# Design review: a minibinder for a bifunctional nuclease family protein

The target is a bifunctional nuclease family protein from the Terrabacteria group.

Target sequence: MPAGLNPMVVESVRVHMLSSQHVVILKEVEQDRYLPIWIGSNEAEAIARRLQGVTPERPMTHDLFATALAELGVALKQVIVSGLAEATFMARLVVEADGRTLELDARPSDAIALALRADAPIFATDGVLDEAGVRASDAEDPEPDDARLSVFRDFINSLETPDEGGEAGGAGGAGGRGGPELP

Starting binder: HRKISKRDRRELEEDHEEFKRKIERRGGRMSEDERIILERAEYLLEEGLDEEDYIIFLAYVQQVRRRR

The two are predicted to dock like this:
Amino acid sequence: MPAGLNPMVVESVRVHMLSSQHVVILKEVEQDRYLPIWIGSNEAEAIARRLQGVTPERPMTHDLFATALAELGVALKQVIVSGLAEATFMARLVVEADGRTLELDARPSDAIALALRADAPIFATDGVLDEAGVRASDAEDPEPDDARLSVFRDFINSLETPDEGGEAGGAGGAGGRGGPELP
Amino acid sequence: HRKISKRDRRELEEDHEEFKRKIERRGGRMSEDERIILERAEYLLEEGLDEEDYIIFLAYVQQVRRRR
Repeated sequence: MPAGLNPMVVESVRVHMLSSQHVVILKEVEQDRYLPIWIGSNEAEAIARRLQGVTPERPMTHDLFATALAELGVALKQVIVSGLAEATFMARLVVEADGRTLELDARPSDAIALALRADAPIFATDGVLDEAGVRASDAEDPEPDDARLSVFRDFINSLETPDEGGEAGGAGGAGGRGGPELP
Repeated sequence: HRKISKRDRRELEEDHEEFKRKIERRGGRMSEDERIILERAEYLLEEGLDEEDYIIFLAYVQQVRRRR
């Protein structure tokens, strides 16, 4: 496919134990990068049901939408997950109808749920993988000279020492300890 | 499920210790997000390191960092 698009598969949908948030984990087909995307519970269920092959008694919203596209002669060709300014993840549905190619804006969660129903390929851009991708080593003995910092180490390095910031909420003017910030 | 590599385990151990040291230098204060991160890192180190749980941990850390 075009440069800058990386084929992905849905690895799993999980619940984050302490926050009760849902995450879909996409994995690159050829590489050991993962793209975790935090999603809503309804969308997580839609994705999970399709991964498990569960057919509901009535079509849920994503089932109905997929059926509507098919009945109208619209083919979902692919889904592309990308990033936008401020690290908000977006997706595009690339559809074809009557020889025309259209691109529809979508949340990644909805796009993934639809892609699974239509058996359409899922891609992620180089940019979103560079910005938000996480690696887990696949090698038993990784090379010792890899200087890349892990996500966790980058977070730790970004922490400020609050001794100089006055009140806890305003320590150093940086976040992290100033007060809770809930998703 | 796969366990994380020896390299990833070592990095997590080192980073967990450094995180604790930075928290101590701040007088032990933590935001709710930081407390969750600490608890999840400890869980991973204690419970045998499922790669998927490690990926989810990293995802949560990323989410917290983006909100800062």

All structures here are computer models, and the effects on binding are predicted from them, not measured.

## 1. Lys22Arg and Ile56Glu

The binder takes Lys22Arg and Ile56Glu, and predicted binding weakens. Arg22 gains a hydrogen bond to target Asn157 but leaves Leu159. Glu56 forms a salt bridge with target Arg14 while giving up Val23 and Ile25. A charge on that hydrophobic patch may be the cost, though neither change is tested alone. The starting binder remains the baseline.

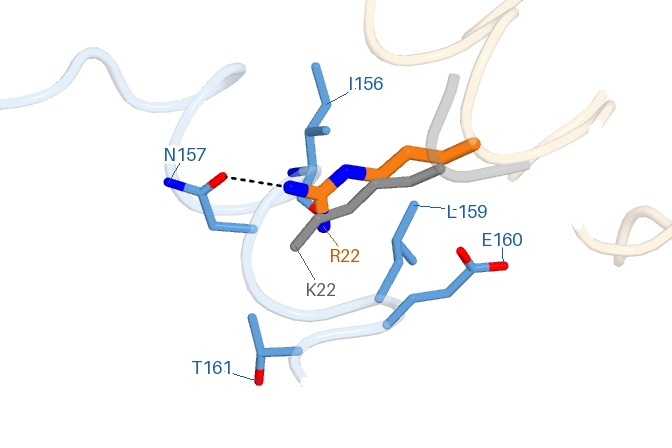
Lys22Arg, with the old side chain gray, the new one orange, and target residues including Ile156, Asn157 and Leu159 blue. Only one of the repeated predictions is pictured each time, with dashes for its possible hydrogen bonds; only those that persist from model to model count as bonds in the text.

## 2. Gly27Arg and Tyr60His

Modelling places Gly27Arg with Tyr60His below the baseline. Loop position 27 makes no lasting target contact in either form. His60, on helix 3, keeps tyrosine's contacts with target His16 and Trp38, but binder Glu51 loses its hydrogen bond to target Tyr34. That loss or the smaller ring could contribute.

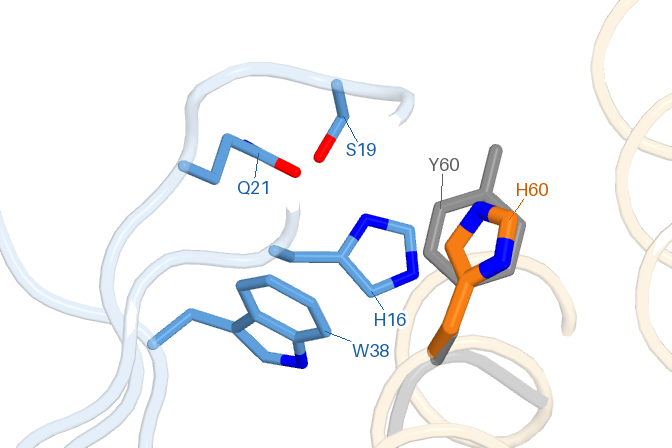
Tyr60His beside target His16, Ser19, Gln21 and Trp38.

## 3. Ala59Asp

With Ala59Asp, computed affinity falls relative to the baseline. This helix 3 alanine rests against target Pro36 and Trp38. Aspartate hydrogen-bonds to Trp38 but no longer packs against it, and binder Leu58 loses target Val151. The site probably accommodates a charge poorly.

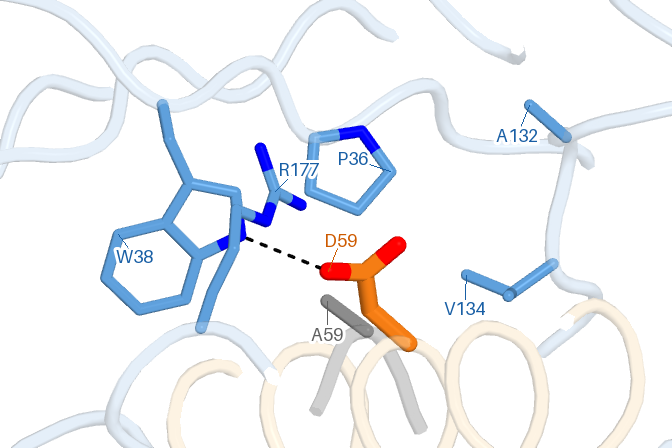
Ala59Asp beside target Pro36, Trp38 and Val134.

## 4. Lys20Leu and Leu49Asp

Lys20Leu with Leu49Asp seems to help binding in the model. Neither position, on helix 1 and in a loop respectively, engages the target steadily before or after. Binder Lys22 and Ile56 even lose some packing, so the contacts do not explain the gain. Both changes enter the baseline.

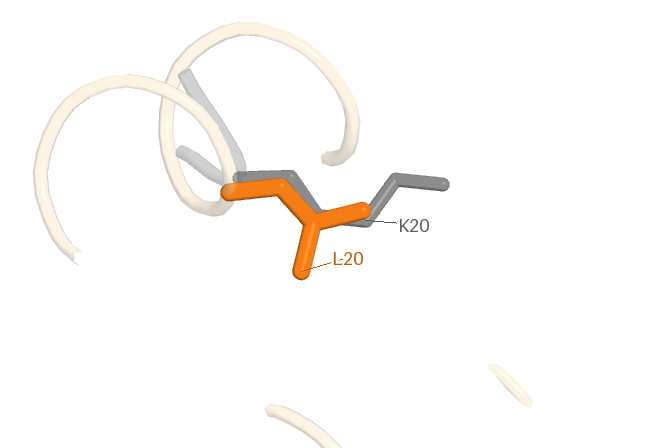
Lys20Leu, with no target residue near enough to show.

## 5. Ala41Lys

The change is Ala41Lys, and a large predicted loss of binding follows. Ala41, on helix 2, lies against target Phe152. A long, charged side chain plausibly cannot fit there, but the mutant has no reliably modelled binding arrangement, so this explanation is tentative.

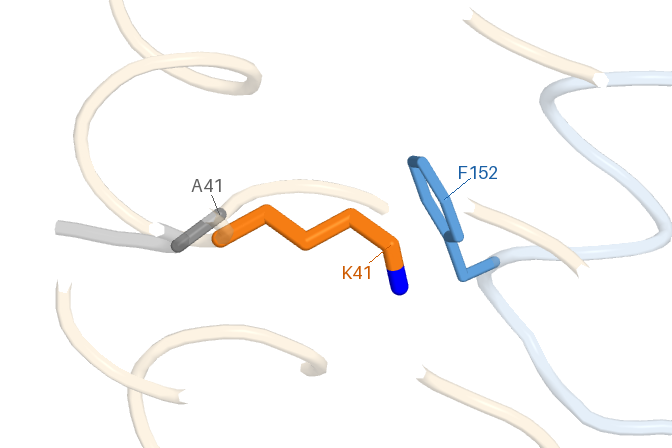
Ala41Lys beside target Phe152.

## 6. Gly27Ala, Arg29Gln and Leu58Val

The calculation puts Gly27Ala, Arg29Gln and Leu58Val together below the baseline. The two loop positions have no steady target partners. Val58 retains leucine's partners, target Val134 and Val151, but may fill the space less well or suit helix 3 less. Binder Asp8 also loses target Ser137. No single change can be blamed.

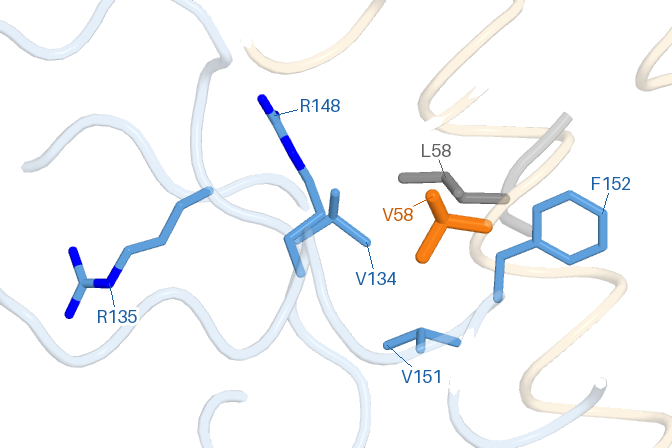
Leu58Val beside target Val134, Val151 and Phe152.

## 7. Glu18Leu

With Glu18Leu, predicted affinity is about level with the baseline. This helix 1 position keeps its contact with target Ile156 and adds Arg153. The extra packing brings no evident benefit, and Glu18 stays.

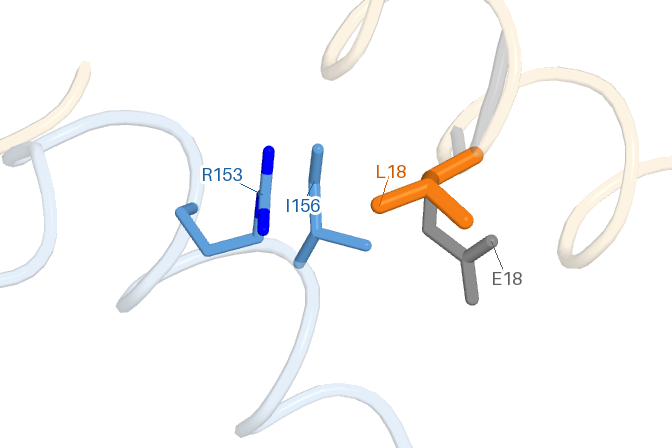
Glu18Leu beside target Arg153 and Ile156.

## 8. Ile36Glu

Ile36Glu appears to hurt modelled binding. The helix 2 isoleucine sits against target Leu18, whereas glutamate finds no stable partner. Binder Tyr60 also loses target His16 and Ser19. A hydrophobic residue at 36 probably helps seat this target loop.

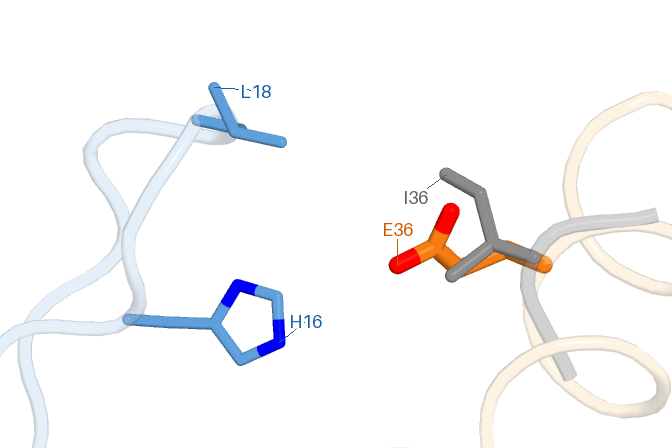
Ile36Glu beside target His16 and Leu18.

## 9. Glu52Leu

The binder takes Glu52Leu, and predicted binding strengthens. Glu52, early in helix 3, has a hydrogen bond to target Ser12 and a salt bridge to Arg14. Leucine gives these up and packs against target Glu11, Arg14 and Tyr34, while binder Asp50 takes over the salt bridge. The gain plausibly comes from covering more of the target's strands while Arg14 stays paired. Leu52 joins the baseline.

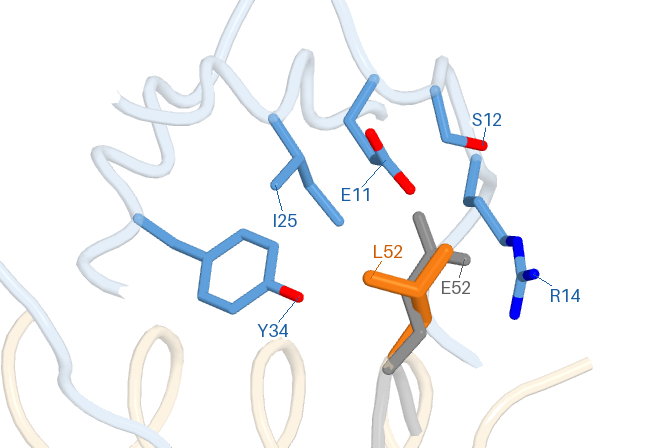
Glu52Leu beside target Glu11, Ser12, Arg14 and Tyr34.

## 10. Arg40Asp, Glu51Leu and Ile56Phe

Modelling places Arg40Asp, Glu51Leu and Ile56Phe together roughly level with the baseline. Asp40 trades packing on target Met17 and Leu18 for a hydrogen bond to His16. Leu51 keeps target Ala136 but cannot hydrogen-bond to Tyr34. Phe56 holds target Arg14, Val23 and Ile25 while losing His16. Gains and losses may cancel, and nothing is carried forward.

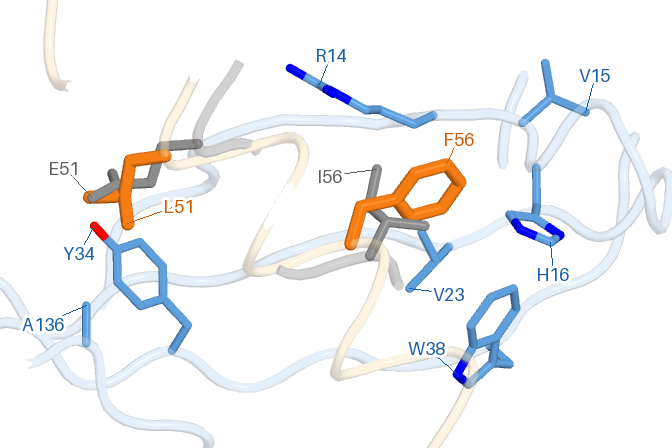
Ile56Phe and Glu51Leu among target Arg14, His16, Val23, Tyr34 and Ala136.

## 11. Arg21Glu, Arg40Asp and Glu51Leu

With Arg21Glu, Arg40Asp and Glu51Leu, computed affinity rises above the baseline. Asp40 again hydrogen-bonds to target His16, now also packing against it and Leu18. Leu51 replaces glutamate's hydrogen bond to target Tyr34 with packing, and binder Leu52 reaches target Ile25. Position 21 has no steady target contact.

Keeping Ile56 may let the shared changes settle better than in mutant 10, but an indirect effect of Glu21 cannot be excluded. All three changes are kept.

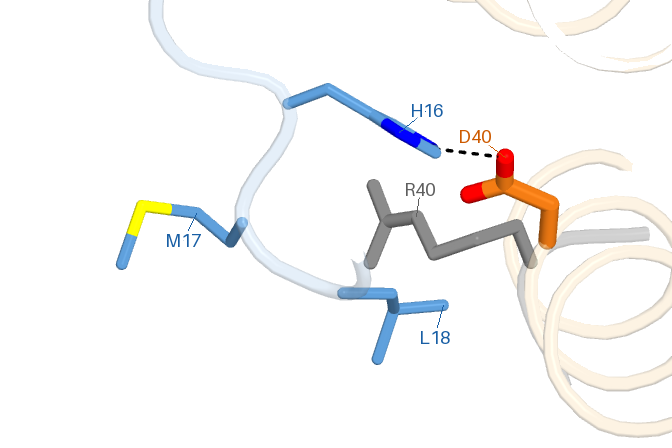
Arg40Asp beside target His16, Met17 and Leu18.

## 12. Lys22Arg and Arg65Met

Lys22Arg with Arg65Met looks neutral for predicted binding. Arg22 keeps the hydrogen bond to the backbone of target Ile156, exchanging a Glu160 salt bridge for contact with Leu159. Met65 lies against target Asp154 and Phe155 as arginine does, suggesting that the charge there is dispensable. Neither change is kept.

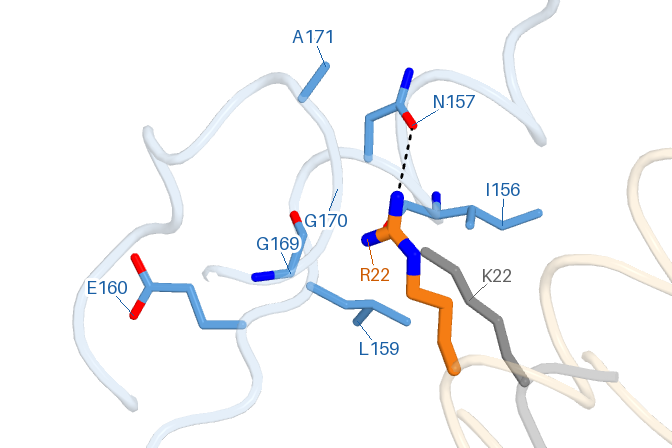
Lys22Arg beside target Ile156, Leu159 and Glu160.

## 13. Glu18Asp

The change is Glu18Asp, with no net effect expected on binding. The shorter acid leaves target Ile156 and forms a salt bridge with Arg153. Since leucine is also neutral here, the position seems tolerant. The baseline stands.

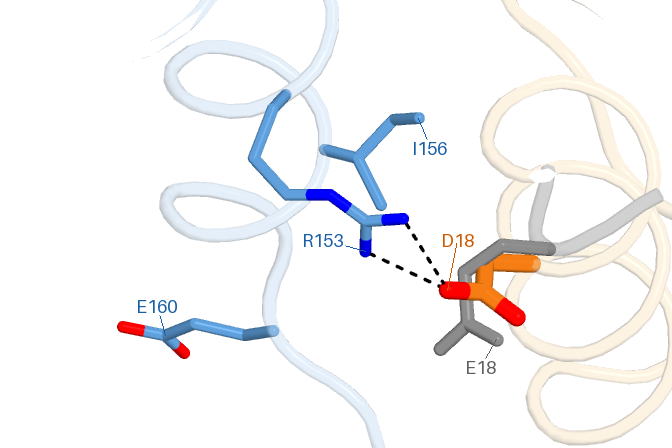
Glu18Asp beside target Arg153, Ile156 and Glu160.

## 14. Arg10Trp and Val64Thr

The calculation puts Arg10Trp with Val64Thr about even with the baseline. Trp10 gives helix 1 a new contact with target Pro142, and Thr64 meets target Phe155 as the similarly shaped valine does. Reaching the Pro142 loop may offer little. Neither change is adopted.

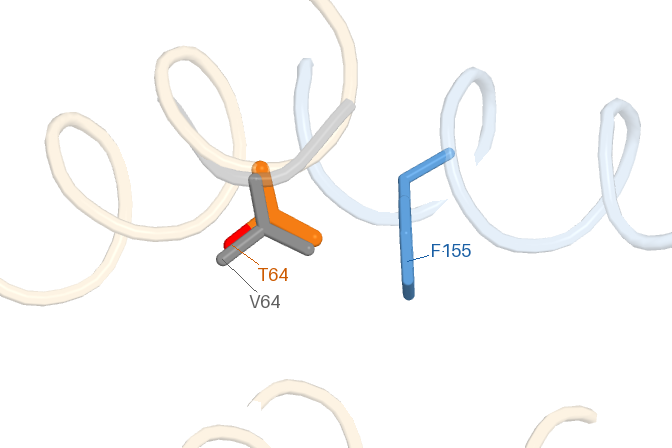
Val64Thr beside target Phe155.

## 15. Asp8Phe, Ile55Leu and Ala59Val

With Asp8Phe, Ile55Leu and Ala59Val, predicted affinity drops below the baseline. Phe8 gives up hydrogen bonds to target Ser137 for contact with Leu149. Leu55 still meets target Tyr34 and Val134, and Val59 still meets target Pro36 and Trp38, but binder Leu58 loses Val134. Lost hydrogen bonds or crowding along helix 3 could each be responsible.

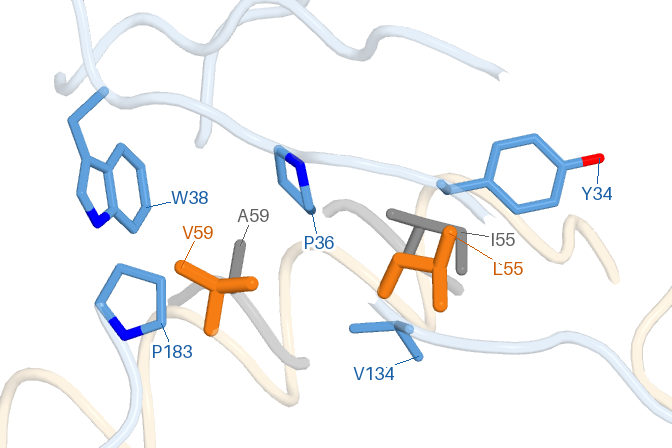
Ile55Leu and Ala59Val among target Tyr34, Pro36, Trp38 and Val134.

## 16. Asp15Glu, Val61Ile and Gln62Asn

Asp15Glu, Val61Ile and Gln62Asn together seem neutral for modelled binding. Glu15 keeps its packing and the hydrogen bond to target Ser150, but loses the Arg153 salt bridge. Ile61 preserves contact with target Val151, Phe152 and Phe155, as Asn62 does with Val151. These conservative changes appear tolerated, but are not kept.

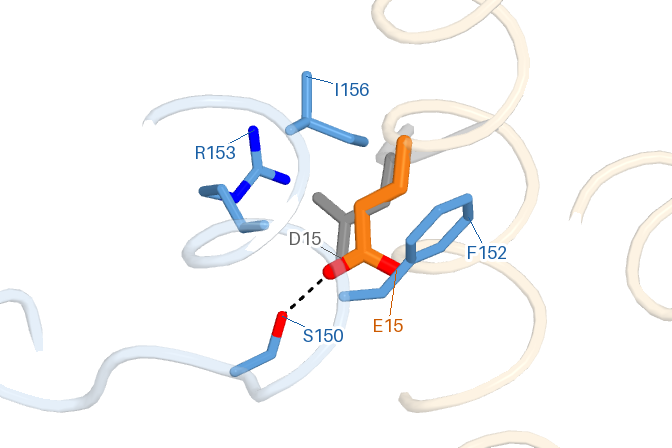
Asp15Glu beside target Ser150, Phe152, Arg153 and Ile156.

## 17. Arg7Gly

The binder takes Arg7Gly, and predicted binding is essentially unchanged. Arg7, on helix 1, only brushes target Ser137, Pro142 and Pro144, so removing its side chain probably costs little. The baseline keeps arginine.

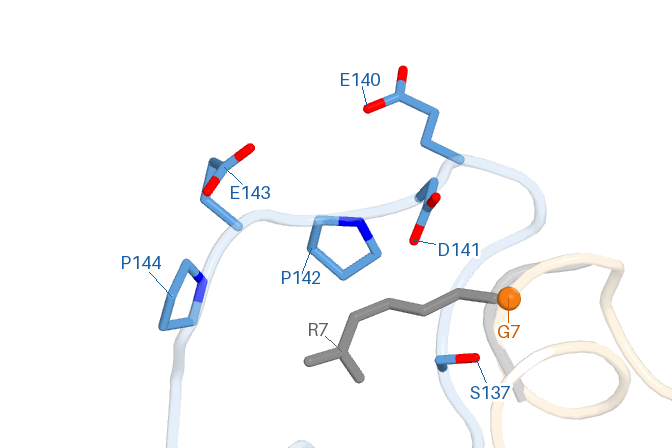
Arg7Gly beside target Ser137, Pro142 and Pro144.

## 18. His16Lys, Gln62Gly and Arg66Met

Modelling places the binder changes His16Lys, Gln62Gly and Arg66Met on a par with the baseline. Binder position 16 only grazes target Phe152 in either form. Gly62 loses most contact with target Val151, and Met66 swaps a salt bridge to target Glu131 for packing on Ala87. These contacts may be minor, or their effects may offset. None of the changes is kept.

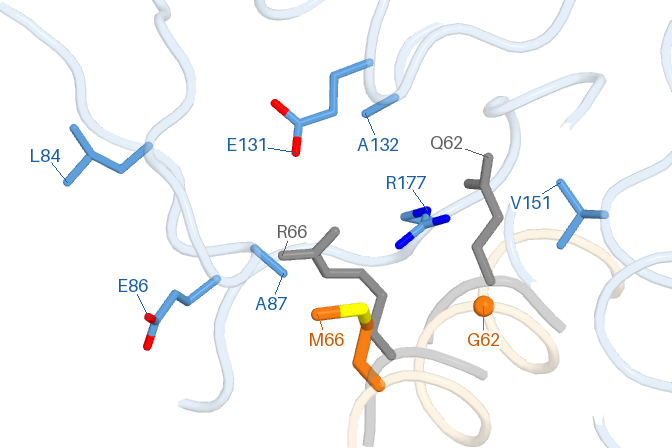
Arg66Met and Gln62Gly among target Ala87, Glu131 and Val151.

## The resulting design

Mutant 11 is the best overall, with far better predicted binding than the start and a confidently modelled interface. It carries Lys20Leu, Arg21Glu, Arg40Asp, Leu49Asp, Glu51Leu and Glu52Leu.

Final binder: HRKISKRDRRELEEDHEEFLEKIERRGGRMSEDERIILEDAEYLLEEGDDLLDYIIFLAYVQQVRRRR

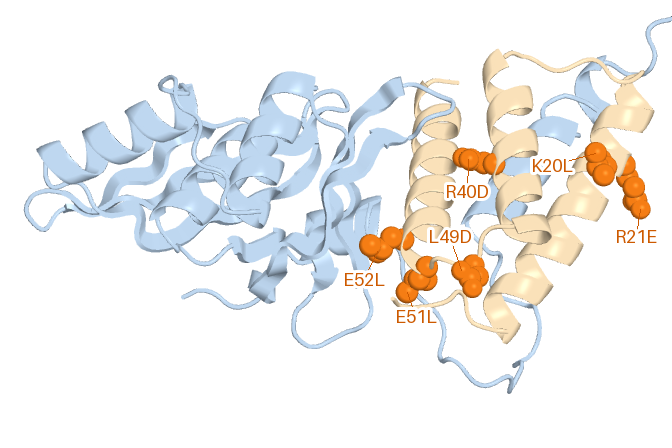
The final complex, with the target pale blue, the binder pale orange, and side chains that differ from the start as orange spheres.

## What this target wants from a binder

The predictions favor a hydrophobic face on helix 3. Binder Leu51, Leu52, Ile55, Ile56, Ala59 and Tyr60 cover the target's strands around Val23, Ile25, Tyr34, Pro36 and Trp38, while Leu58 meets target Val134 and Val151. Binder Leu12, Phe19, Ile37, Phe57 and Val61 gather around target Phe152 and Phe155, though most of that group is untested. Single changes give the clearest support to leucine at 52, isoleucine at 36 and alanine at 41 and 59, each preferred over a charged alternative.

Around this core, the favored model uses polar side chains. Binder Asp50 and Asp53 pair with target Arg14, Asp40 with target His16, Asp8 with target Ser137, and Asp15 with target Ser150 and Arg153. Binder Leu20, Glu21 and Asp49 come from improved combinations, but their own contributions are unknown.

The predictions argue against lysine at 41 above all, and against acids at 36 and 59. Ile56Glu, Tyr60His, Leu58Val, Asp8Phe, Ile55Leu and Ala59Val deserve caution, although each appears only in a combined mutant. Binder positions 7 and 18 tolerate the changes tried, as 10, 16, 62 and 64 to 66 do in combination, and new contacts at such sites bring no predicted gain.